# Fitting a minibinder to a ParB/Sulfiredoxin domain-containing protein

A surface that mixes charged, polar and oily groups poses a chemical problem: a binder must cover the oily parts while compensating polar groups for the water it displaces. The target here, a ParB/Sulfiredoxin domain-containing protein from Bacillota, presents such a surface to a helical minibinder of 81 residues.

Target sequence: MNETTQNTPDSQVVTMLDAGVLVPFQNQPFRVATDDEMDQLKESIQEYGVLSPLLARPLPNGSYEIVSGHRRKAACEALGITRLPVLVRPMTDDEAVILLVDSNIQREHILPSEKAFAYKMKMEAIKHQGKATSRQLVGKLEASDIVGQTSNESGRTVQRYIRLTCLIPSILQMVDEGRIAFNPAVEISYLTEEDQRLLKDEMDACQATPSLTQSRILKQMSQAGTLTREYLHHLLTEEKPNQRQKFFLNQEDVKKFFPPNYTPEQMHNTILLMLRNWQHKRGYNKNQPER

Starting binder: MTEEERKKLLATLDSMVEEALQLVMDADEEGMDEEIKEDIEEFKEKYTDKPEVQMLLDMDIDLNNPMQIFIGSLMLFNMYS

All structures and binding outcomes here are computed, not measured. Each candidate makes one swap in the best design so far and is compared with it. Residues numbered up to 81 are the binder's, and higher numbers are the target's.

## E30A

Q: Suppose someone swaps in E30A, in helix 1. Would that be an upgrade for binding?

A: Yes, a predicted upgrade. Glu30 lies against target Leu212, hydrogen-bonds to Thr213 and forms a salt bridge with Arg216, whereas alanine only grazes them. Those losses do not explain the gain, though new contacts elsewhere may contribute: the binder's Lys46 backbone bonds to Asn152, and Gln68 meets Asp253. E30A is carried forward.

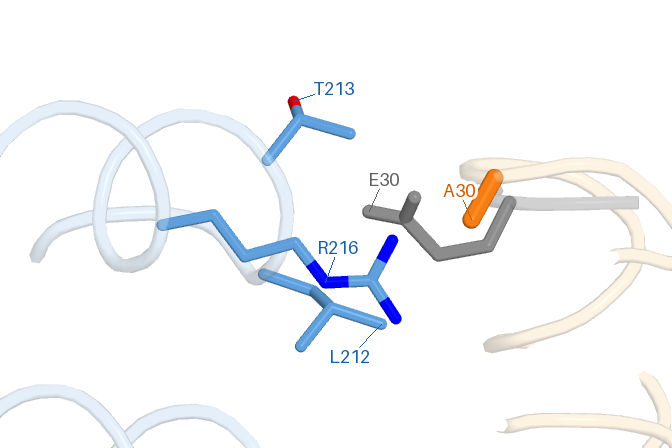
E30A, with the old side chain in gray, the new in orange, and target Leu212, Thr213 and Arg216 in blue. Here and below, any dashes link polar atoms that lie close in one sampled model; the text counts only contacts that most of the models share.

## D26Y

Q: Does the D26Y variant lose affinity for the target?

A: Yes, predicted affinity falls sharply. In helix 1, tyrosine keeps Asp26's contact with target Leu212 but loses its hydrogen bond to Asn183. The binder's Asp39 also lets go of Asn183, suggesting that a shared polar network depends on Asp26, which stays.

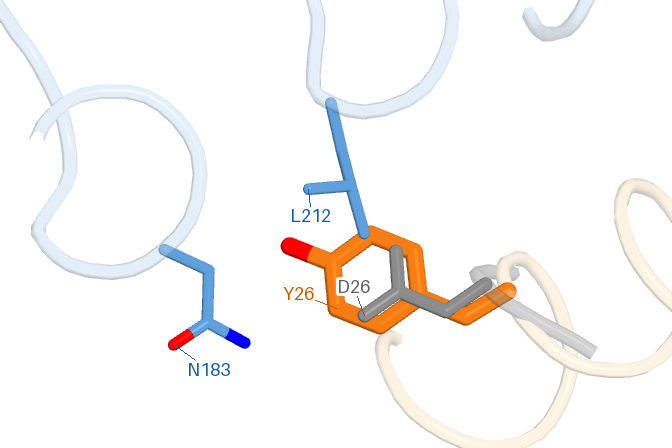
D26Y beside target Asn183 and Leu212.

## Q22E

Q: How would Q22E change the binder's engagement with the target?

A: Modelled engagement is essentially unchanged. Gln22, in helix 1, only brushes target Ala181, and glutamate merely skims Ala181, Phe182 and Asn183. The added charge appears to find no partner, and Gln22 stays.

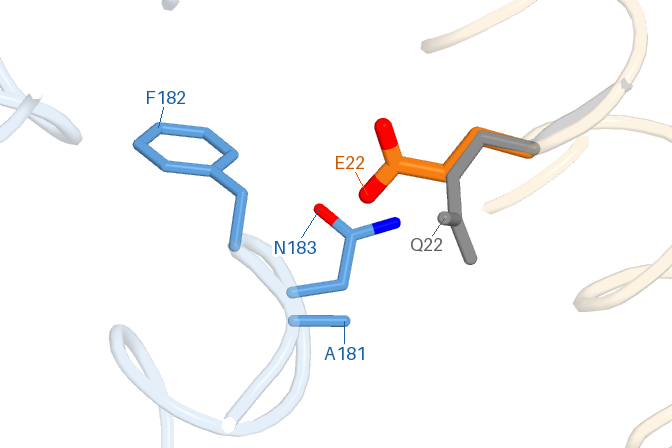
Q22E with target Ala181, Phe182 and Asn183.

## D14E

Q: Would swapping in D14E be an upgrade for binding?

A: No, a predicted downgrade. Asp14, in helix 1, hydrogen-bonds to target Trp278 and forms salt bridges with Arg282 and Lys286. Glutamate simply rests against Arg282. The charge is the same, so the extra methylene probably carries it out of position. Asp14 stays.

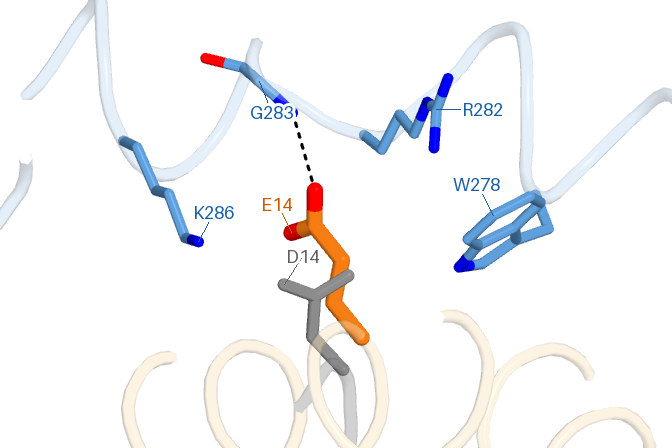
D14E with target Trp278, Arg282 and Lys286.

## E42L

Q: Does the E42L variant lose affinity?

A: Yes, computed affinity is lost. Glu42, in helix 2, hydrogen-bonds to target Ser154 and Thr157 and pairs with Arg156. Leucine can do neither and hardly reaches them, which likely explains the drop. The binder's Lys46 also loses its bond to Asn152. The swap is dropped.

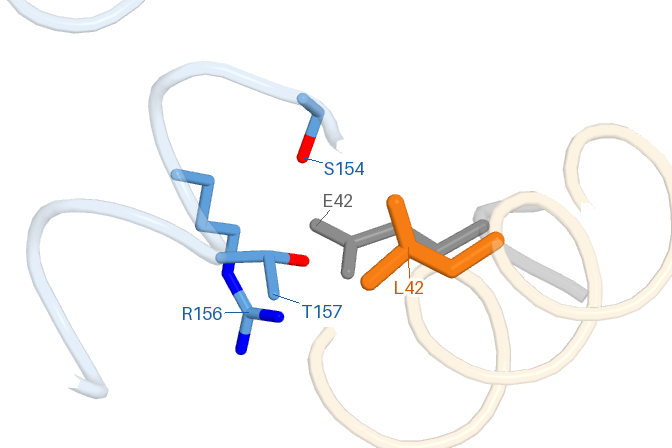
E42L with target Ser154, Arg156 and Thr157.

## E29R

Q: How would E29R change engagement with the target?

A: It weakens predicted engagement. Glu29, in helix 1, hydrogen-bonds to target Ser211 and Thr213, including the latter's backbone, and lies against Leu212. Arginine, a donor replacing an acceptor, makes only glancing contacts. The binder shifts, gaining contacts with Phe247 and Lys256 but breaking the links from Asp26 to Asn183 and Asp33 to Arg216. Glu29 seems to anchor the pose, and it stays.

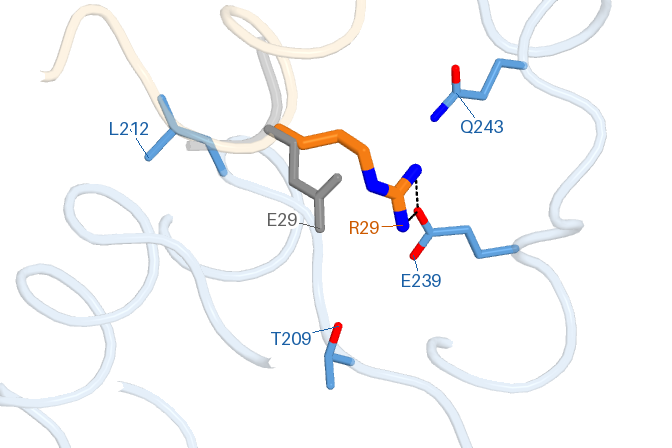
E29R, with the old binder laid onto the new pose, near target Thr209, Leu212, Glu239 and Gln243.

## V17M

Q: Suppose V17M is swapped in. Is that an upgrade?

A: No, the prediction is more of a wash. Either side chain in this helix 1 position leans on target Trp278. The binder's Phe70 gains contact with that ring while Glu18 loses it, and Met67 parts from Val254. These changes may cancel out. Val17 stays.

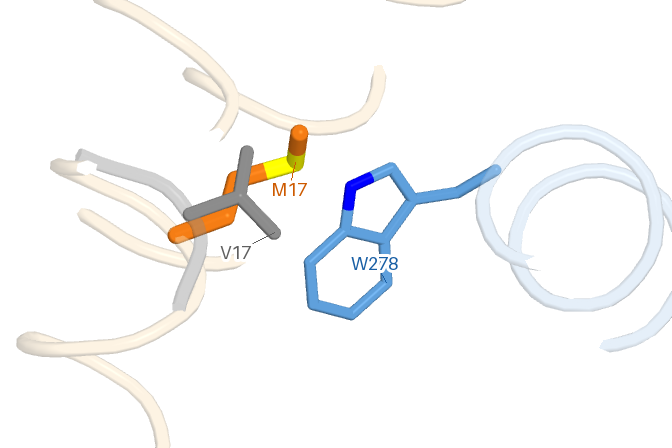
V17M beside target Trp278.

## D39N

Q: Does D39N cost the binder affinity?

A: Yes, affinity is expected to fall. Asp39, in helix 2, forms a salt bridge with target Arg156 and a hydrogen bond with Asn183. Asparagine manages only a hydrogen bond to Arg156. Since the side chains are nearly the same size, the carboxylate is probably what matters. Asp39 stays.

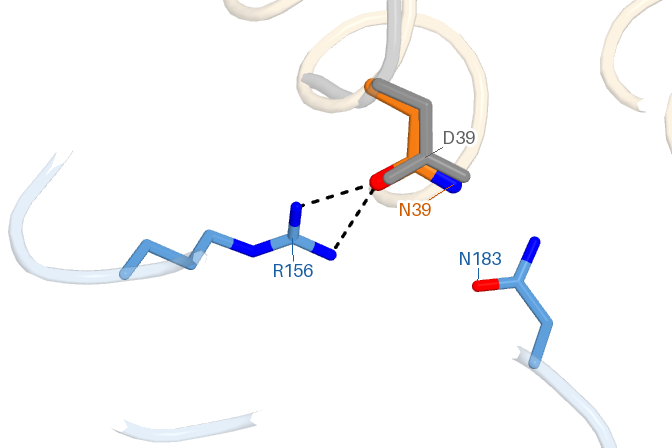
D39N with target Arg156 and Asn183.

## E38R

Q: How would E38R affect engagement?

A: It weakens modelled engagement. Both side chains touch target Arg156 from helix 2, but the swap turns a salt bridge into a meeting of positive charges, which presumably repel. The binder's Glu29 also loses its hold on Thr213. Glu38 stays.

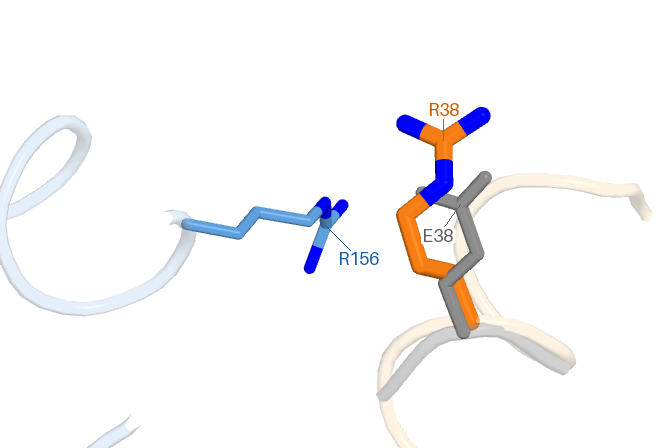
E38R beside target Arg156.

## Q22H

Q: Suppose someone swaps in Q22H. Would binding get an upgrade?

A: No, it is predicted to be a wash. Gln22's faint contact with target Ala181 gives way to no lasting contact at all. As with Q22E, the position appears to contribute little. Gln22 stays.

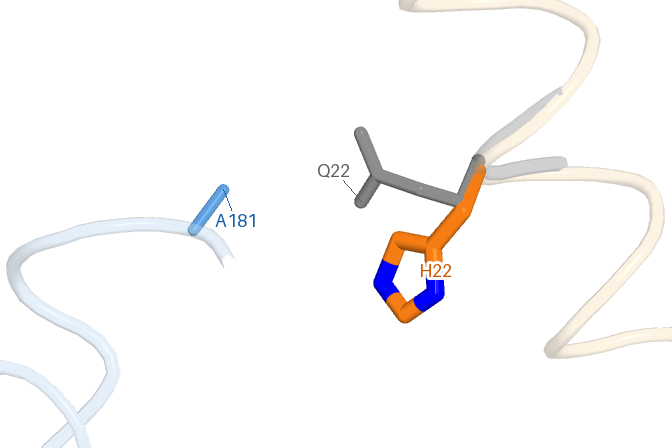
Q22H with target Ala181.

## E42D

Q: Does the E42D variant lose affinity for the target?

A: No, it gains predicted affinity. Unlike leucine, aspartate preserves the hydrogen bonds to target Ser154 and Thr157 and the salt bridge with Arg156. The binder's Lys46 trades its backbone bond to Asn152 for a salt bridge with Glu153, while Gln68 loses packing against Asp253. The shorter acid may seat helix 2 more favorably. E42D is carried forward.

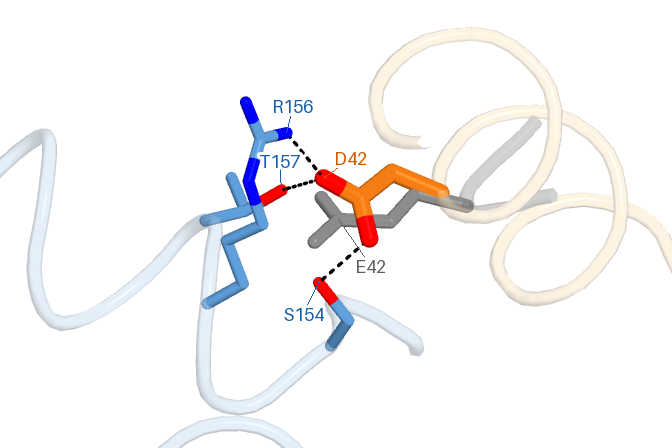
E42D with target Ser154, Arg156 and Thr157.

## D33T

Q: How would D33T change the binder's engagement?

A: Computed engagement stays about level. Asp33, in the loop after helix 1, forms a salt bridge with target Arg216, which threonine scarcely contacts. However, the binder's Glu35 no longer sits near the like-charged Glu187, possibly offsetting the loss. Asp33 stays.

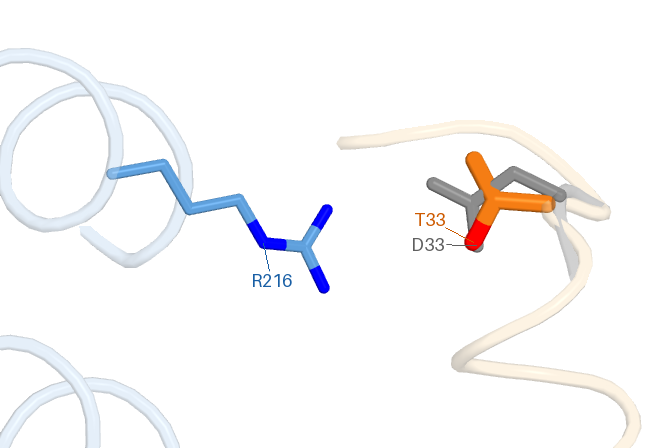
D33T beside target Arg216.

## D26T

Q: Would swapping in D26T be an upgrade?

A: No, a large predicted downgrade. Threonine keeps the hydrogen bond to target Asn183 but loses contact with Leu212, and the binder's Glu29 loosens its hold on Thr213. As with tyrosine, Asp39 loses its bond to Asn183, suggesting that aspartate supports the surrounding network in a way neither replacement can. Asp26 stays.

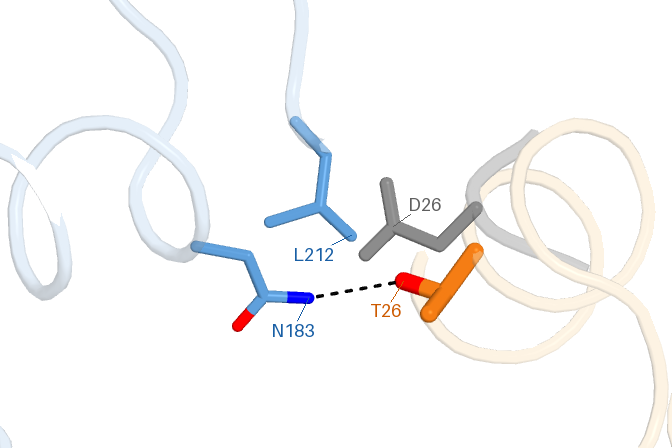
D26T with target Asn183 and Leu212.

## E29W

Q: Does the E29W variant lose affinity?

A: Yes, the predicted loss is large. Tryptophan rests against target Pro241 and Asn242, giving up Glu29's hydrogen bonds to Ser211, Leu212 and Thr213. The salt bridge from Lys46 to Glu153 also goes. Like arginine, tryptophan is bulky and lacks acceptor oxygens, a likely reason for both results. Glu29 stays.

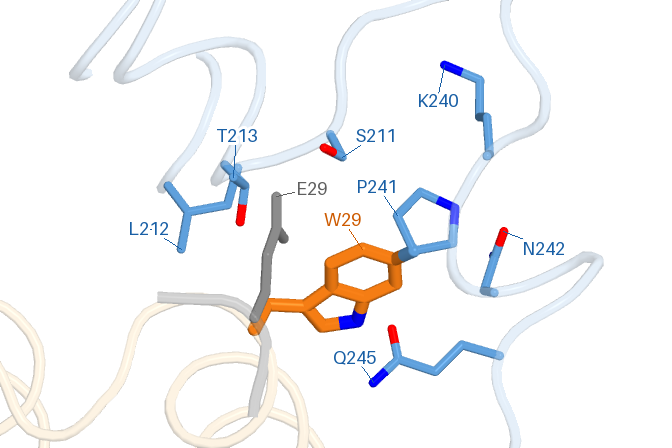
E29W with target Ser211, Leu212, Thr213, Pro241 and Asn242.

## D28Q

Q: How would D28Q change engagement with the target?

A: It strengthens predicted engagement. Asp28, in helix 1, only skims target Gln245. Glutamine settles against Phe247 and Phe248 and hydrogen-bonds to the Phe248 backbone. A longer, neutral side chain plausibly suits this aromatic loop, reaching its main chain without bringing a charge along. D28Q is carried forward.

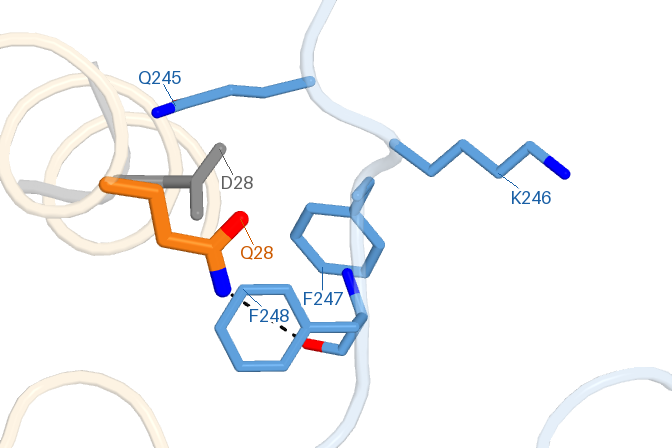
D28Q with target Gln245, Lys246, Phe247 and Phe248.

## I36E

Q: Suppose I36E is swapped in. Is that an upgrade for binding?

A: No, the modelled result is a wash. Ile36, in helix 2, lightly brushes target Leu212 and Arg216, and glutamate finds no stable partner. There seems to be little to lose here, and a nearby arginine does not guarantee a salt bridge. Ile36 stays.

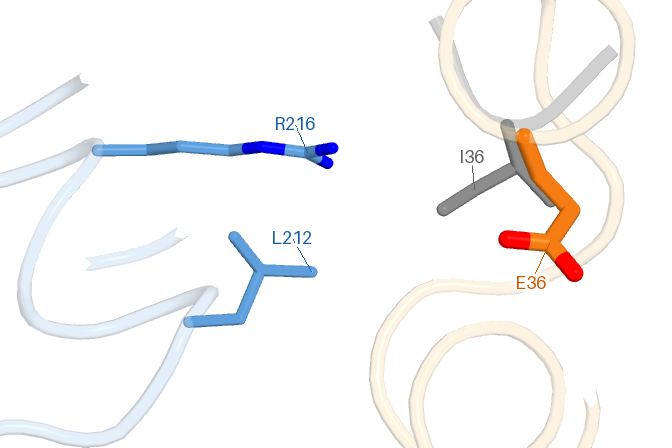
I36E with target Leu212 and Arg216.

## E35W

Q: Does the E35W variant lose affinity for the target?

A: Yes, computed affinity drops steeply. Glu35, in helix 2, pairs with target Arg216 despite lying near the negative Glu187. Tryptophan lies against Arg216 without a salt bridge. The lost pairing, perhaps with the added bulk, appears to outweigh any relief from repulsion. Glu35 stays.

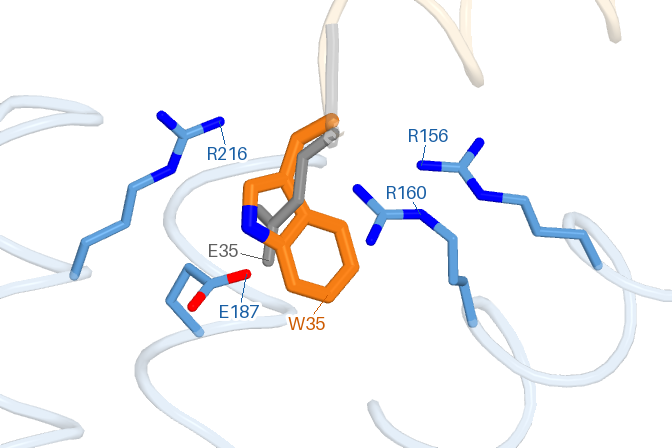
E35W with target Arg156, Arg160, Glu187 and Arg216.

## D28Q, E30A and E42D together

The best design overall carries these three swaps. It is predicted to bind far better than the start, and its interface is modelled with confidence.

Final binder: MTEEERKKLLATLDSMVEEALQLVMDAQEAGMDEEIKEDIEDFKEKYTDKPEVQMLLDMDIDLNNPMQIFIGSLMLFNMYS

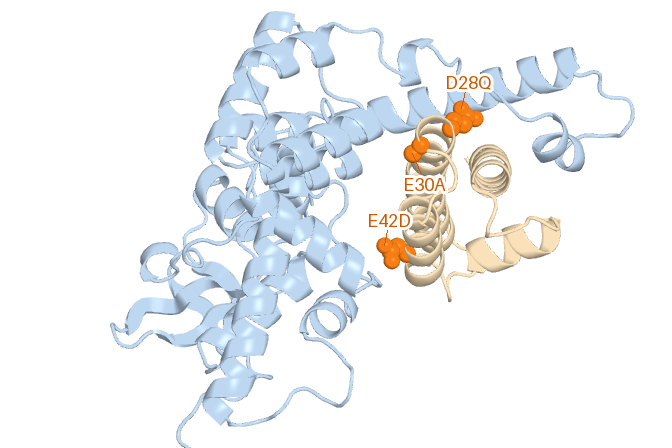
The final complex, with the target in pale blue, the binder in pale orange and side chains that differ from the start as orange spheres.

## What this target wants from a binder

The predictions favor precisely placed acids on the binder: Asp26 and Asp39 at target Asn183, Glu29 at Ser211 to Thr213, Glu35 at Arg216, and Glu38, Asp39 and Asp42 around Arg156. Length matters too, with aspartate preferred over glutamate at positions 14 and 42. They also favor glutamine at 28 and a small alanine at 30, while positions 17, 22, 33 and 36 tolerate the swaps tried.

In the model, helix 4 supplies much of the oily contact, with Met67, Phe70, Ile71, Leu74, Met75 and Phe77 covering a target patch that includes Phe257, Met274, Leu275 and Trp278, although no candidate tests these positions.

The predictions argue against large aromatics at 26, 29 or 35, positive charge at 29 or 38, and neutral replacements for the acids at 26, 39 or 42, even where the shape is similar.